# Antibody changes against an Amanita thiersii lectin-domain protein

The starting design is an antibody Fv, seated through its light chain on a largely loop-built surface of a ricin B lectin domain-containing protein from Amanita thiersii Skay4041. All structures and binding effects here are computed, not measured.

Target: MSESLQSGHYFIYHGNDLVGRDRREDRSLLPKHIFNKTDDKEPQWTIEALHDGRYKLYARGSPTGVEKGHVVAFLINQARAEEWHITPIRGLKGEYEISSGSKAFWEVSEPGKHSMIKAVPSTGRPEKETIPNPRFIFKIVAVPVGHEE

Starting design: VH: EVQLQESGPSLVKPSQTLSLTCSVTGDSVTSEYWSWIRKFPGNKLEYMGYIDDEGSTYYHPSLKSRISITRDTSKNQYYLQLNSVTTEDTATYYCASNSDEVWGAGTTVTVSS VL: DIVLTQSPATLSVTPGDSVSLSCRASQSIKWYLHWYQQKSHESPRLLIKYTLLSESGIPSRFSGSGSGTDFTLSINSVETEDFGMYFCQQVKTSNRTFGGGTKLEIK

Predicted structure:
């Protein structure tokens, strides 16, 4: 059975595609989008487990939250970051839904393509559906010791 | 790491019972759902049924009158019995985990007189 | 019973080509579709589960798409080790029906 995630360093996938900030970003301090199929070959995340069972997710040291319906990393104004729920999917080891309360669920709208991760208000999941729409499912894999950079 | 190995006879006469064993290593037979699948000549695959973590079974309706799937937790094995076989039951039989993530190597069973 | 129809039955390509394999269900199975590869003398290998989710260790050139009744397995830049049989399987119902398969062969 999958346990709750511990604080540490992780890769996040949708299917076989890496999720994270792009290497090519403008040099402003405006929020940076999180992408499916990012052009970064090793987009390591820092995940901080909180006392209440929620998590902070950091992309290149910047905490993440929601802006205009998208998941973004906040370079400044970091109090806007979300404390995320990371909910295991029964029957899918290492697979999760990521959300902020009941109002912002991570979604890959164009699976298999370079696209911004959306933050949507509902998955549309019927109560009795055990496997949610895979557009809302993310694999979270711990980085092995010795790969930390 | 989970490994599955099928064993049993390679030749069975019509009207007899086909009995196969799947030996499971690297996981408990009680911790997951375990299935039997067969591949006919001509590359057609048929899902035969499963036994769940509580010992309850599901059988494909076309086989329900002839099939039995059981387990032995002390040996960490599960079994297929198929009664009253005909030449149409000639196939390669596979055991597999519930997620179909791990398959055995398969065992070919020929039904002929 | 849900019927899965795979097309084409045989697909002849040169390594480096990109290809799409089709699986059509007789009724909606939402996203409850798996894709398998089977090479001669080997067990089936799960490639993609639930339409979109690649198994660990599956090369990134494999991807799944579709929903409802129409599903596609795409292989970008076919490699020589990719030749073999490909099966779809619906997992919406306990019958877990397989399609008839597509043979991917060298041209």
């Amino acid at each position: 059975m999958s346990e709750s995630l511990q604080s540490g360093h992780y890769f996040i996938y949708h299917g076989n595609d890496l999720v994270g900030r792009d290497r090519r970003e403008d040099r402003s301090l405006l929020p940076k989008h999180i992408f499916n199929k990012t052009d970064d070959k090793e987009p390591q995340w820092t995940i901080e487990a909180l006392h209440d069972g929620r998590y902070k997710l950091y992309a290149r040291g910047s905490p993440t939250g929601v802006e205009k319906g998208h998941v973004v990393a906040f370079l400044i104004n970091q109090a806007r970051a979300e404390e995320w729920h990371i909910t295991p999917i029964r029957g899918l080891k290492g697979e999760y839904e990521i959300s902020s309360g009941s109002k912002a669920f991570w979604e890959v709208s164009e699976p298999g393509k370079h696209s911004m991760i959306k933050a949507v208000p509902s998955t549309g999941r019927p109560e009795k559906e055990t496997i949610p729409n895979p557009r809302f499912i993310f694999k979270i894999v711990a980085v092995p010791v010795g790969h930390e950079e | 790491e989970v490994q599955l190995q099928e064993s049993g006879p390679s030749l069975v006469k019509p009207s007899q019972t086909l009995s196969l064993t799947c030996s499971v290593t690297g996981d408990s037979v009680t911790s997951e759902y375990w299935s039997w699948i067969r591949k006919f000549p001509g590359n057609k695959l048929e899902y035969m049924g499963y036994i769940d973590d509580e010992g309850s079974t599901y059988y494909h309706p076309s086989l329900k009158s002839r099939i039995s799937i059981t387990r032995d937790t002390s040996k960490n094995q599960y079994y297929l019995q198929l009664n009253s076989v005909t030449t149409e039951d000639t196939a390669t039989y596979y055991c597999a985990s519930n997620s179909d993530e791990v398959w055995g190597a398969g065992t070919t069973v020929t039904v002929s007189s | 019973d849900i019927v899965l129809t795979q097309s084409p039955a045989t697909l002849s390509v040169t390594p480096g080509d990109s290809v799409s394999l089709s699986c059509r269900a007789s009724q909606s199975i939402k996203w409850y579709l798996h894709w398998y590869q089977q090479k001669s003398h080997e067990s089936p290998r799960l490639l993609i589960k639930y339409t979109l989710l690649s198994e660990s260790g599956i090369p990134s050139r494999f991807s799944g798409s579709g929903s409802g009744t129409d599903f596609t397995l795409s292989i970008n830049s076919v490699e020589t080790e990719d030749f073999g049989m490909y099966f779809c399987q619906q997992v919406k119902t306990s019958n877990r029906t397989f399609g008839g398969g597509t043979k991917l062969e060298i041209k």

H: and L: mark the antibody's heavy and light chains, each numbered sequentially; unprefixed residues belong to the target. The template is the best design so far.

In CDR-L1, L:Lys30 forms a salt bridge with Glu129, L:Tyr32 hydrogen-bonds to the same residue, and L:Trp31 lies along the Glu129–Pro134 loop. Framework L:Lys49 touches Leu92. In CDR-L2, L:Tyr50 meets Leu92 and Ile131, L:Leu52 meets Pro111 and Pro134, L:Leu53 meets Pro134 and Ile137, and L:Ser54 rests against Gly15 and Asn16.

## L:K49S/L:Y50W/L:L52S

For predicted binding, L:K49S/L:Y50W/L:L52S is very harmful. The variant has no reliable placement on the target. Both serines remove nonpolar surface, and tryptophan may crowd Leu92 and Ile131, but these effects cannot be separated.

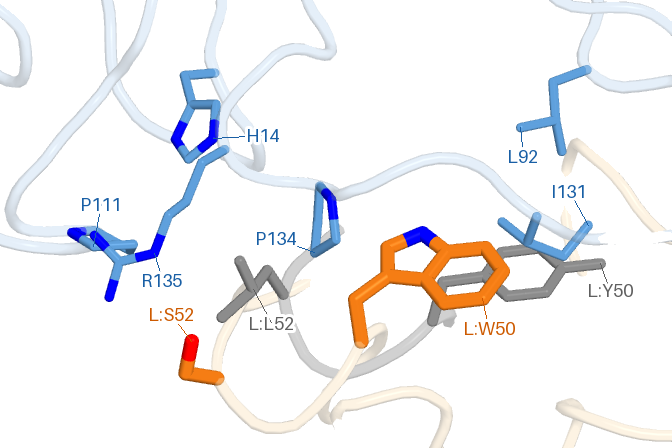
L:Y50W and L:L52S near Leu92, Pro111, Ile131 and Pro134, with old side chains gray, new ones orange and target residues blue. Dashes in these pictures mark polar contacts in a single prediction; the text goes by what most predictions agree on, which may be fewer bonds.

## H:S56E/H:E101D/L:S94A

The H:S56E/H:E101D/L:S94A variant's estimated affinity is close to the template's. None of these positions holds a lasting target contact before or after, and the template stays.

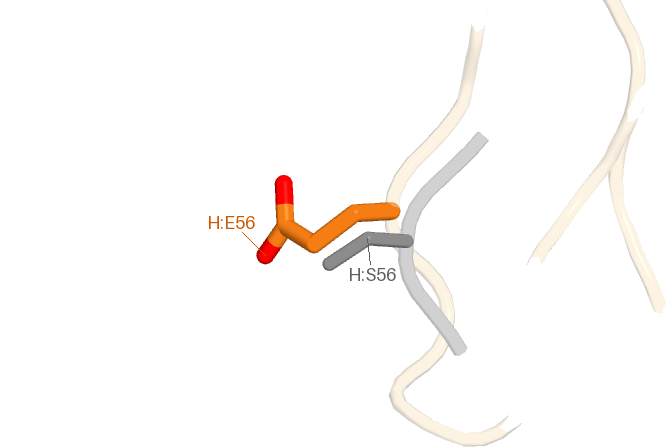
H:S56E, with no target residue close enough to draw.

## L:K49A/L:Y50Q/L:L52F

L:K49A/L:Y50Q/L:L52F strongly destabilizes the modelled complex, leaving its arrangement uncertain. Polar glutamine plausibly suits Leu92 and Ile131 poorly, while alanine shortens the reach to Leu92 and phenylalanine may fit the two prolines badly.

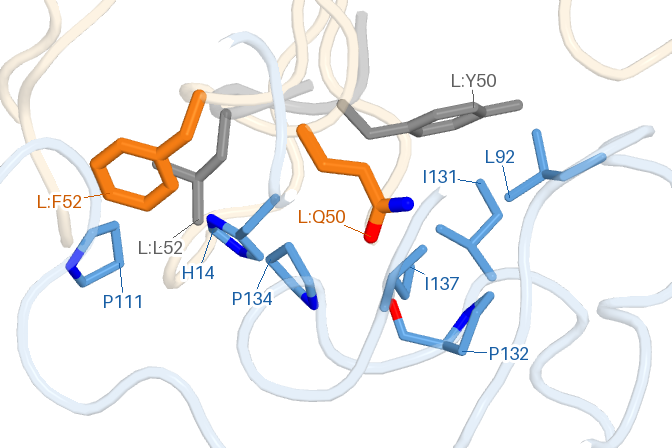
L:Y50Q and L:L52F near Leu92, Pro111, Ile131 and Pro134.

## L:K30A/L:Y50F/L:L52A

L:K30A/L:Y50F/L:L52A is predicted to harm binding severely, again with no dependable docking. Phenylalanine keeps the ring at L:50, but the alanines remove the charge that pairs with Glu129 and most of the side chain covering Pro111 and Pro134.

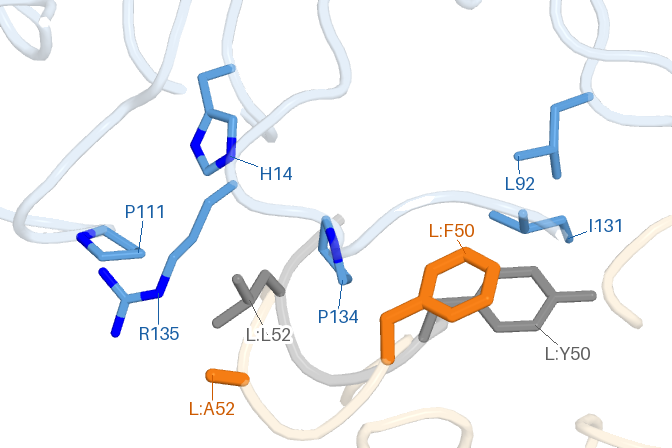
L:Y50F and L:L52A near Leu92, Pro111, Ile131 and Pro134.

## H:V29I/H:T30S/H:N98D

With H:V29I/H:T30S/H:N98D, estimated affinity stays near the template's. Neither old nor new residues engage the target consistently, so the starting design remains the template.

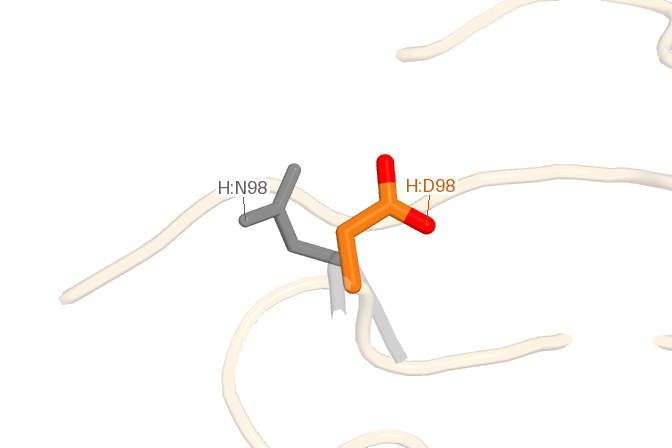
H:N98D, with no target residue within drawing range.

## H:E32D/H:Y33W/H:D100E/L:Y50I

H:E32D/H:Y33W/H:D100E/L:Y50I stabilizes the modelled complex and becomes the template. L:Ile50 keeps Leu92 and Ile131 and adds Pro134, suggesting that a branched aliphatic side chain suits this nonpolar patch. H:Glu100, longer than aspartate, reaches Lys93 for a salt bridge.

L:Lys49 leaves Leu92 to pair with Glu95, and L:Leu53 gains His14. H:Asp32 and H:Trp33 make no steady contact. No single change can take the credit.

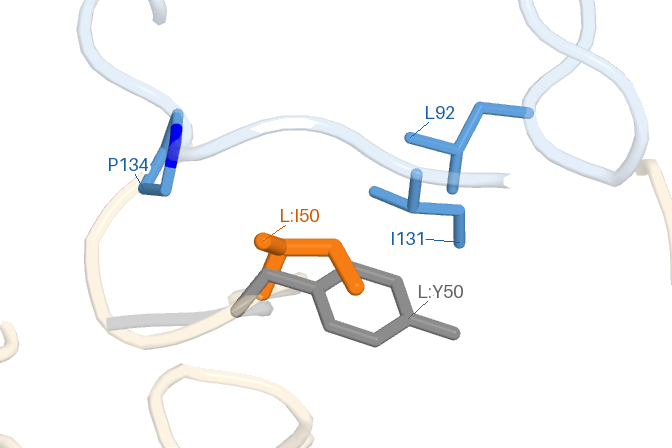
L:Y50I with Leu92, Ile131 and Pro134.

## H:T30A/H:E54T/H:E101G

For predicted binding, H:T30A/H:E54T/H:E101G is beneficial, and all three changes carry forward. These positions have no persistent target contact in either design, so contacts do not explain the gain.

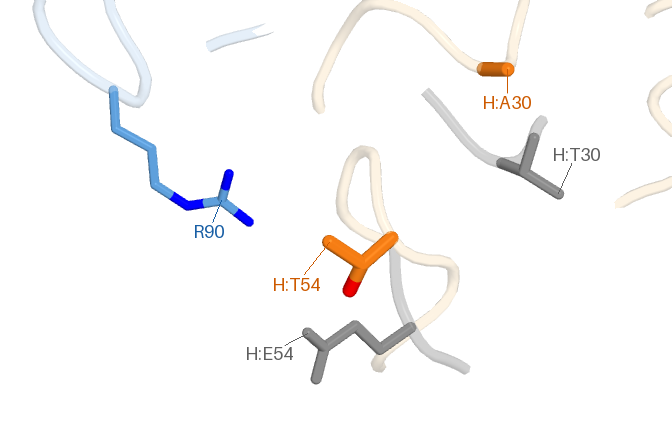
H:E54T and H:T30A, with Arg90.

## H:D27W/H:D53Q/L:K30R/L:K49R

The H:D27W/H:D53Q/L:K30R/L:K49R variant's affinity is estimated to be far below the template's. It loses salt bridges that the template now makes: H:Asp27 to Lys93, H:Asp53 to Arg90, L:Lys30 to Glu129 and L:Lys49 to Glu95.

The neutral heavy-chain replacements find no steady partner. L:Arg30 only grazes Pro126 and L:Arg49 settles against Leu92, so keeping the charge does not keep the pairing. CDR-L2 also loses contacts with His14, Gly15 and Asn16.

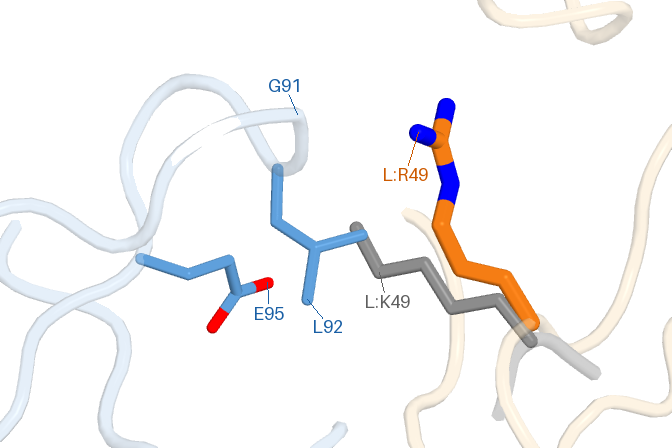
L:K49R with Gly91, Leu92 and Glu95.

## H:S31P/H:T54D/H:S99D/L:K30R

H:S31P/H:T54D/H:S99D/L:K30R destabilizes the modelled complex. Arginine at L:30 again gives up Glu129 for Pro126, suggesting that lysine's geometry matters. H:Ser99 brushes Gly91, Leu92 and Lys93; aspartate keeps only faint contact with Gly91 and Lys93. H:31 and H:54 remain without steady partners.

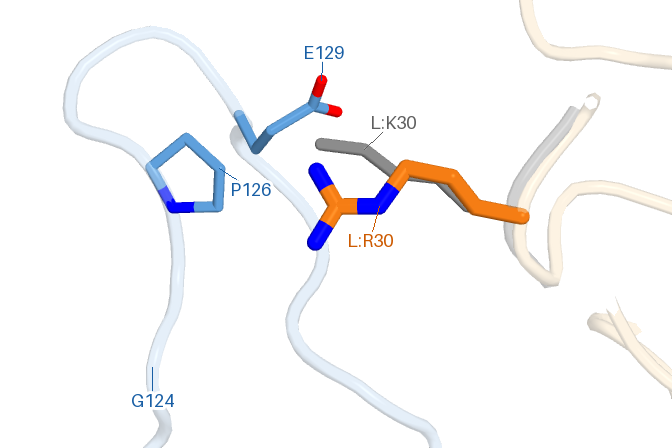
L:K30R with Gly124, Pro126 and Glu129.

## H:S31H/H:D52P/H:S99D

For predicted binding, H:S31H/H:D52P/H:S99D is very harmful. H:99 loses its light touch on Gly91–Lys93, and L:Leu53 loses Gly15. The other two positions lack steady contacts before and after. These small losses hardly explain the drop; proline may distort CDR-H2.

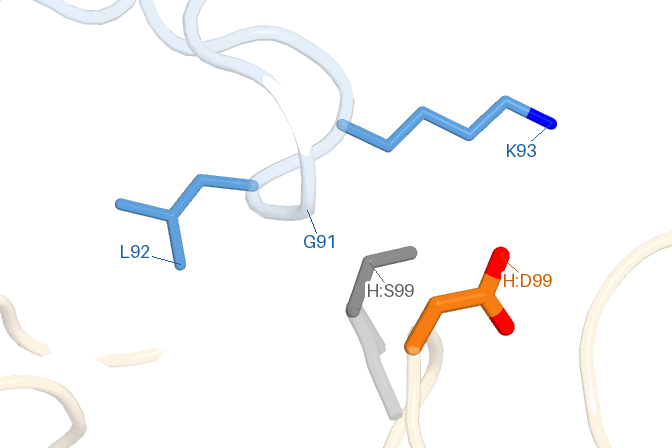
H:S99D with Gly91, Leu92 and Lys93.

## H:D52Y/H:N98A/L:L52D

Estimated affinity for H:D52Y/H:N98A/L:L52D is much lower than the template's, and no trustworthy binding mode emerges. Aspartate puts a charge where L:Leu52 covers Pro111 and Pro134, a likely mismatch. In the template H:Asn98 only skims Gly91 and H:Asp52 has no steady contact, though either change could contribute.

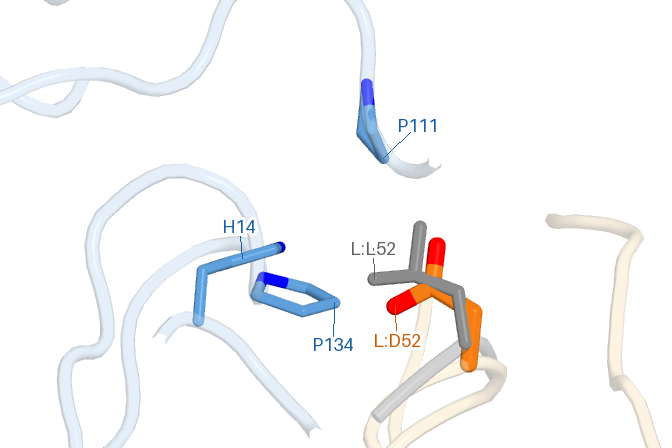
L:L52D with His14, Pro111 and Pro134.

## H:Y58A/L:S54T/L:E55V

H:Y58A/L:S54T/L:E55V stabilizes the modelled complex and becomes the template. L:Thr54 keeps serine's contact with Asn16, and L:Val55 keeps a hydrogen bond to Asn16 that uses the antibody's backbone and needs no glutamate side chain.

The new contacts lie elsewhere: H:Trp33 now rests against Arg90 and Gly91, and H:Asp52 forms a salt bridge with Arg90. H:58 has no steady contact, but removing its ring may let neighboring residues settle closer.

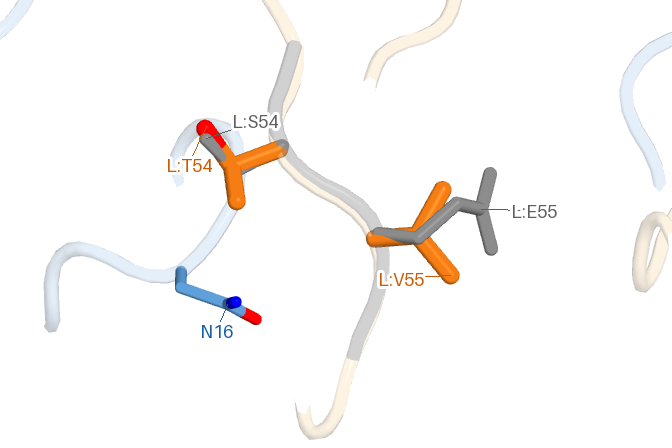
L:S54T and L:E55V with Asn16.

## H:D27L/H:D52N/H:S99D

H:D27L/H:D52N/H:S99D is predicted to harm binding. Leucine and asparagine lack the charge for the salt bridges to Lys93 and Arg90, and both contacts disappear. H:Asp99 touches Lys93 as serine does, without forming a replacement bridge. H:Ser31 loses its hydrogen bond to Lys93, and H:Trp33 leaves Arg90 and Gly91.

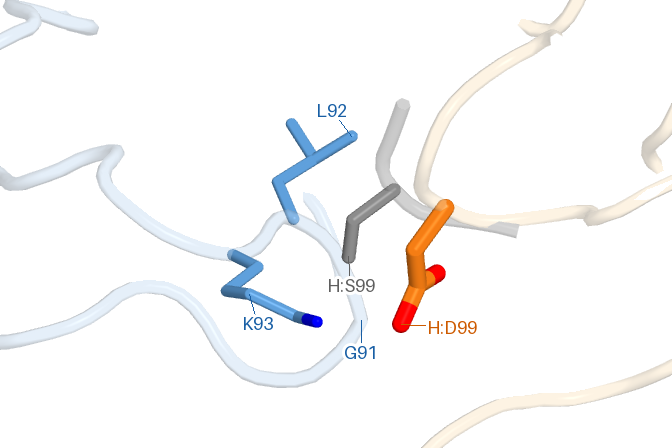
H:S99D beside Gly91, Leu92 and Lys93.

## H:D27S/H:D53N/L:L52G

The H:D27S/H:D53N/L:L52G variant's estimated affinity falls far below the template's. H:Ser27 reduces the Lys93 salt bridge to a hydrogen bond, and H:Asn53 abandons Arg90 for a glancing contact with Met1. L:Gly52 has no side chain to cover Pro111 and Pro134. Both charged and nonpolar losses probably contribute.

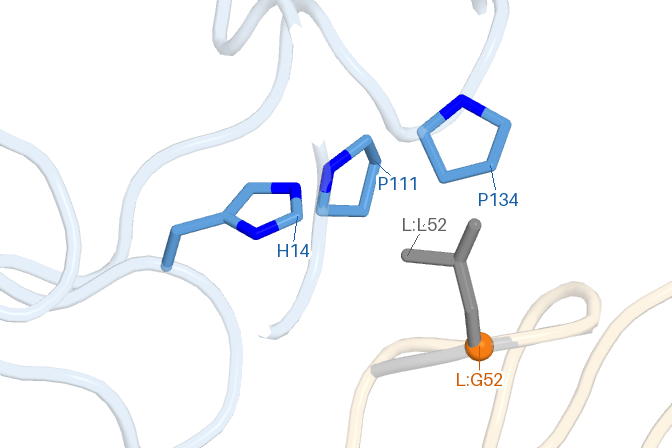
L:L52G with His14, Pro111 and Pro134.

## H:D27W/H:S31R/L:L52Y

H:D27W/H:S31R/L:L52Y strongly destabilizes the modelled complex. H:Trp27 lies against Lys93 without the salt bridge, and H:Arg31 trades serine's hydrogen bond to Lys93 for slight contact with Ser2. H:Trp33 loses Gly91, and L:Leu53 loses His14.

L:Tyr52 keeps both prolines and adds hydrogen bonds to His14 and the Arg135 backbone. H:Glu100 also regains its Lys93 bridge, which the template no longer makes. These gains apparently fail to offset the losses, and tyrosine's own effect is unresolved.

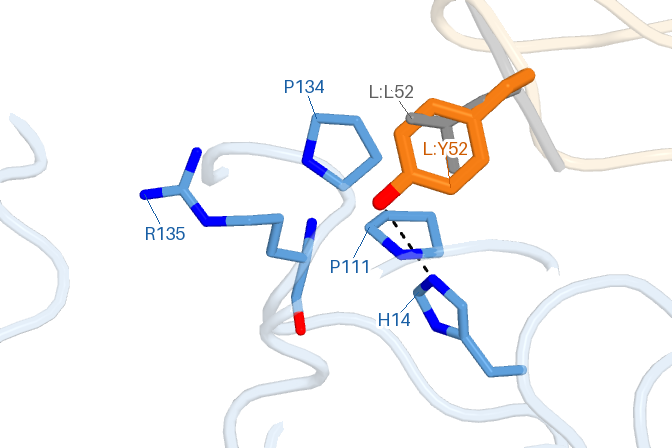
L:L52Y with His14, Pro111, Pro134 and Arg135.

## H:D27T/H:D52S/H:S99H

For predicted binding, H:D27T/H:D52S/H:S99H is very harmful. The hydroxyl side chains replace neither salt bridge, to Lys93 or to Arg90. Bulkier H:His99 leaves Lys93 and just brushes Gly91. H:Ser31 and H:Trp33 again lose their contacts, suggesting that this heavy-chain network holds or fails together.

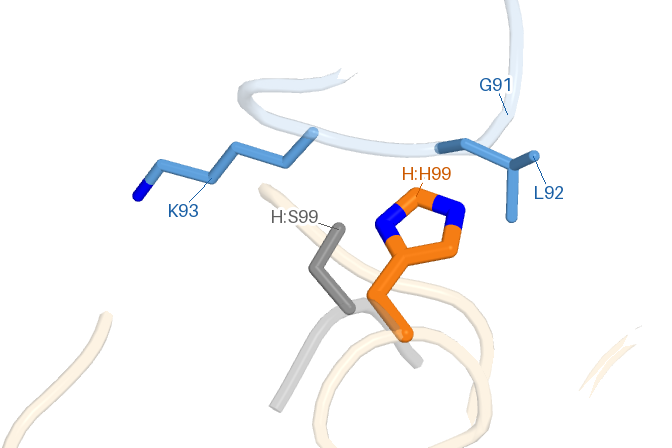
H:S99H with Gly91, Leu92 and Lys93.

## What this target wants

The best design is the template produced by H:Y58A/L:S54T/L:E55V, which also carries H:E32D/H:Y33W/H:D100E/L:Y50I and H:T30A/H:E54T/H:E101G. Its interface is modelled with confidence, and its predicted binding is far better than the starting design's.

Best design: VH: EVQLQESGPSLVKPSQTLSLTCSVTGDSVASDWWSWIRKFPGNKLEYMGYIDDTGSTAYHPSLKSRISITRDTSKNQYYLQLNSVTTEDTATYYCASNSEGVWGAGTTVTVSS VL: DIVLTQSPATLSVTPGDSVSLSCRASQSIKWYLHWYQQKSHESPRLLIKITLLTVSGIPSRFSGSGSGTDFTLSINSVETEDFGMYFCQQVKTSNRTFGGGTKLEIK

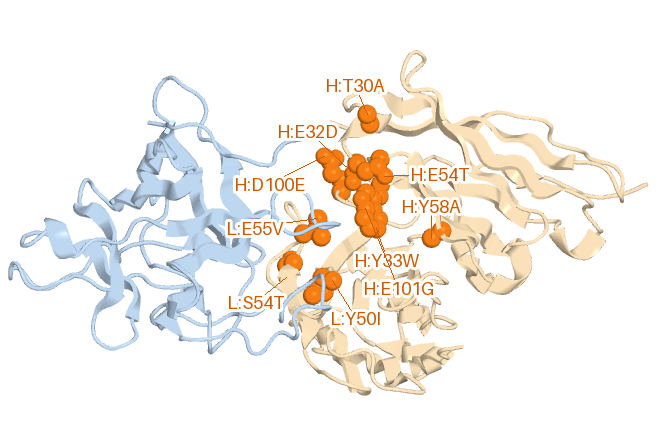
The whole complex, with the target pale blue, the antibody pale orange and side chains that differ from the start as orange spheres.

The predictions favor a nonpolar patch flanked by matched charges. L:Ile50, L:Leu52 and L:Leu53 supply branched aliphatic side chains for Leu92, Pro111, Ile131, Pro134 and Ile137. Aromatic L:Trp31 and L:Tyr32 cover the Ile131–Pro134 stretch and hydrogen-bond to its backbone, while L:Thr54 and the L:Val55 backbone meet Asn16.

Around that patch, the models favor lysines at L:30 and L:49 for Glu129 and Glu95, and aspartates at H:27 for Lys93 and at H:52 and H:53 for Arg90. H:Trp33 and H:Asn98 engage the Arg90–Gly91 segment, and small serines at H:31 and H:99 sit by Lys93.

The predictions argue against neutralizing those aspartates, swapping those lysines for arginine, replacing L:Leu52, or putting aspartate or histidine at H:99. Every variant combines several changes, so each preference remains an inference.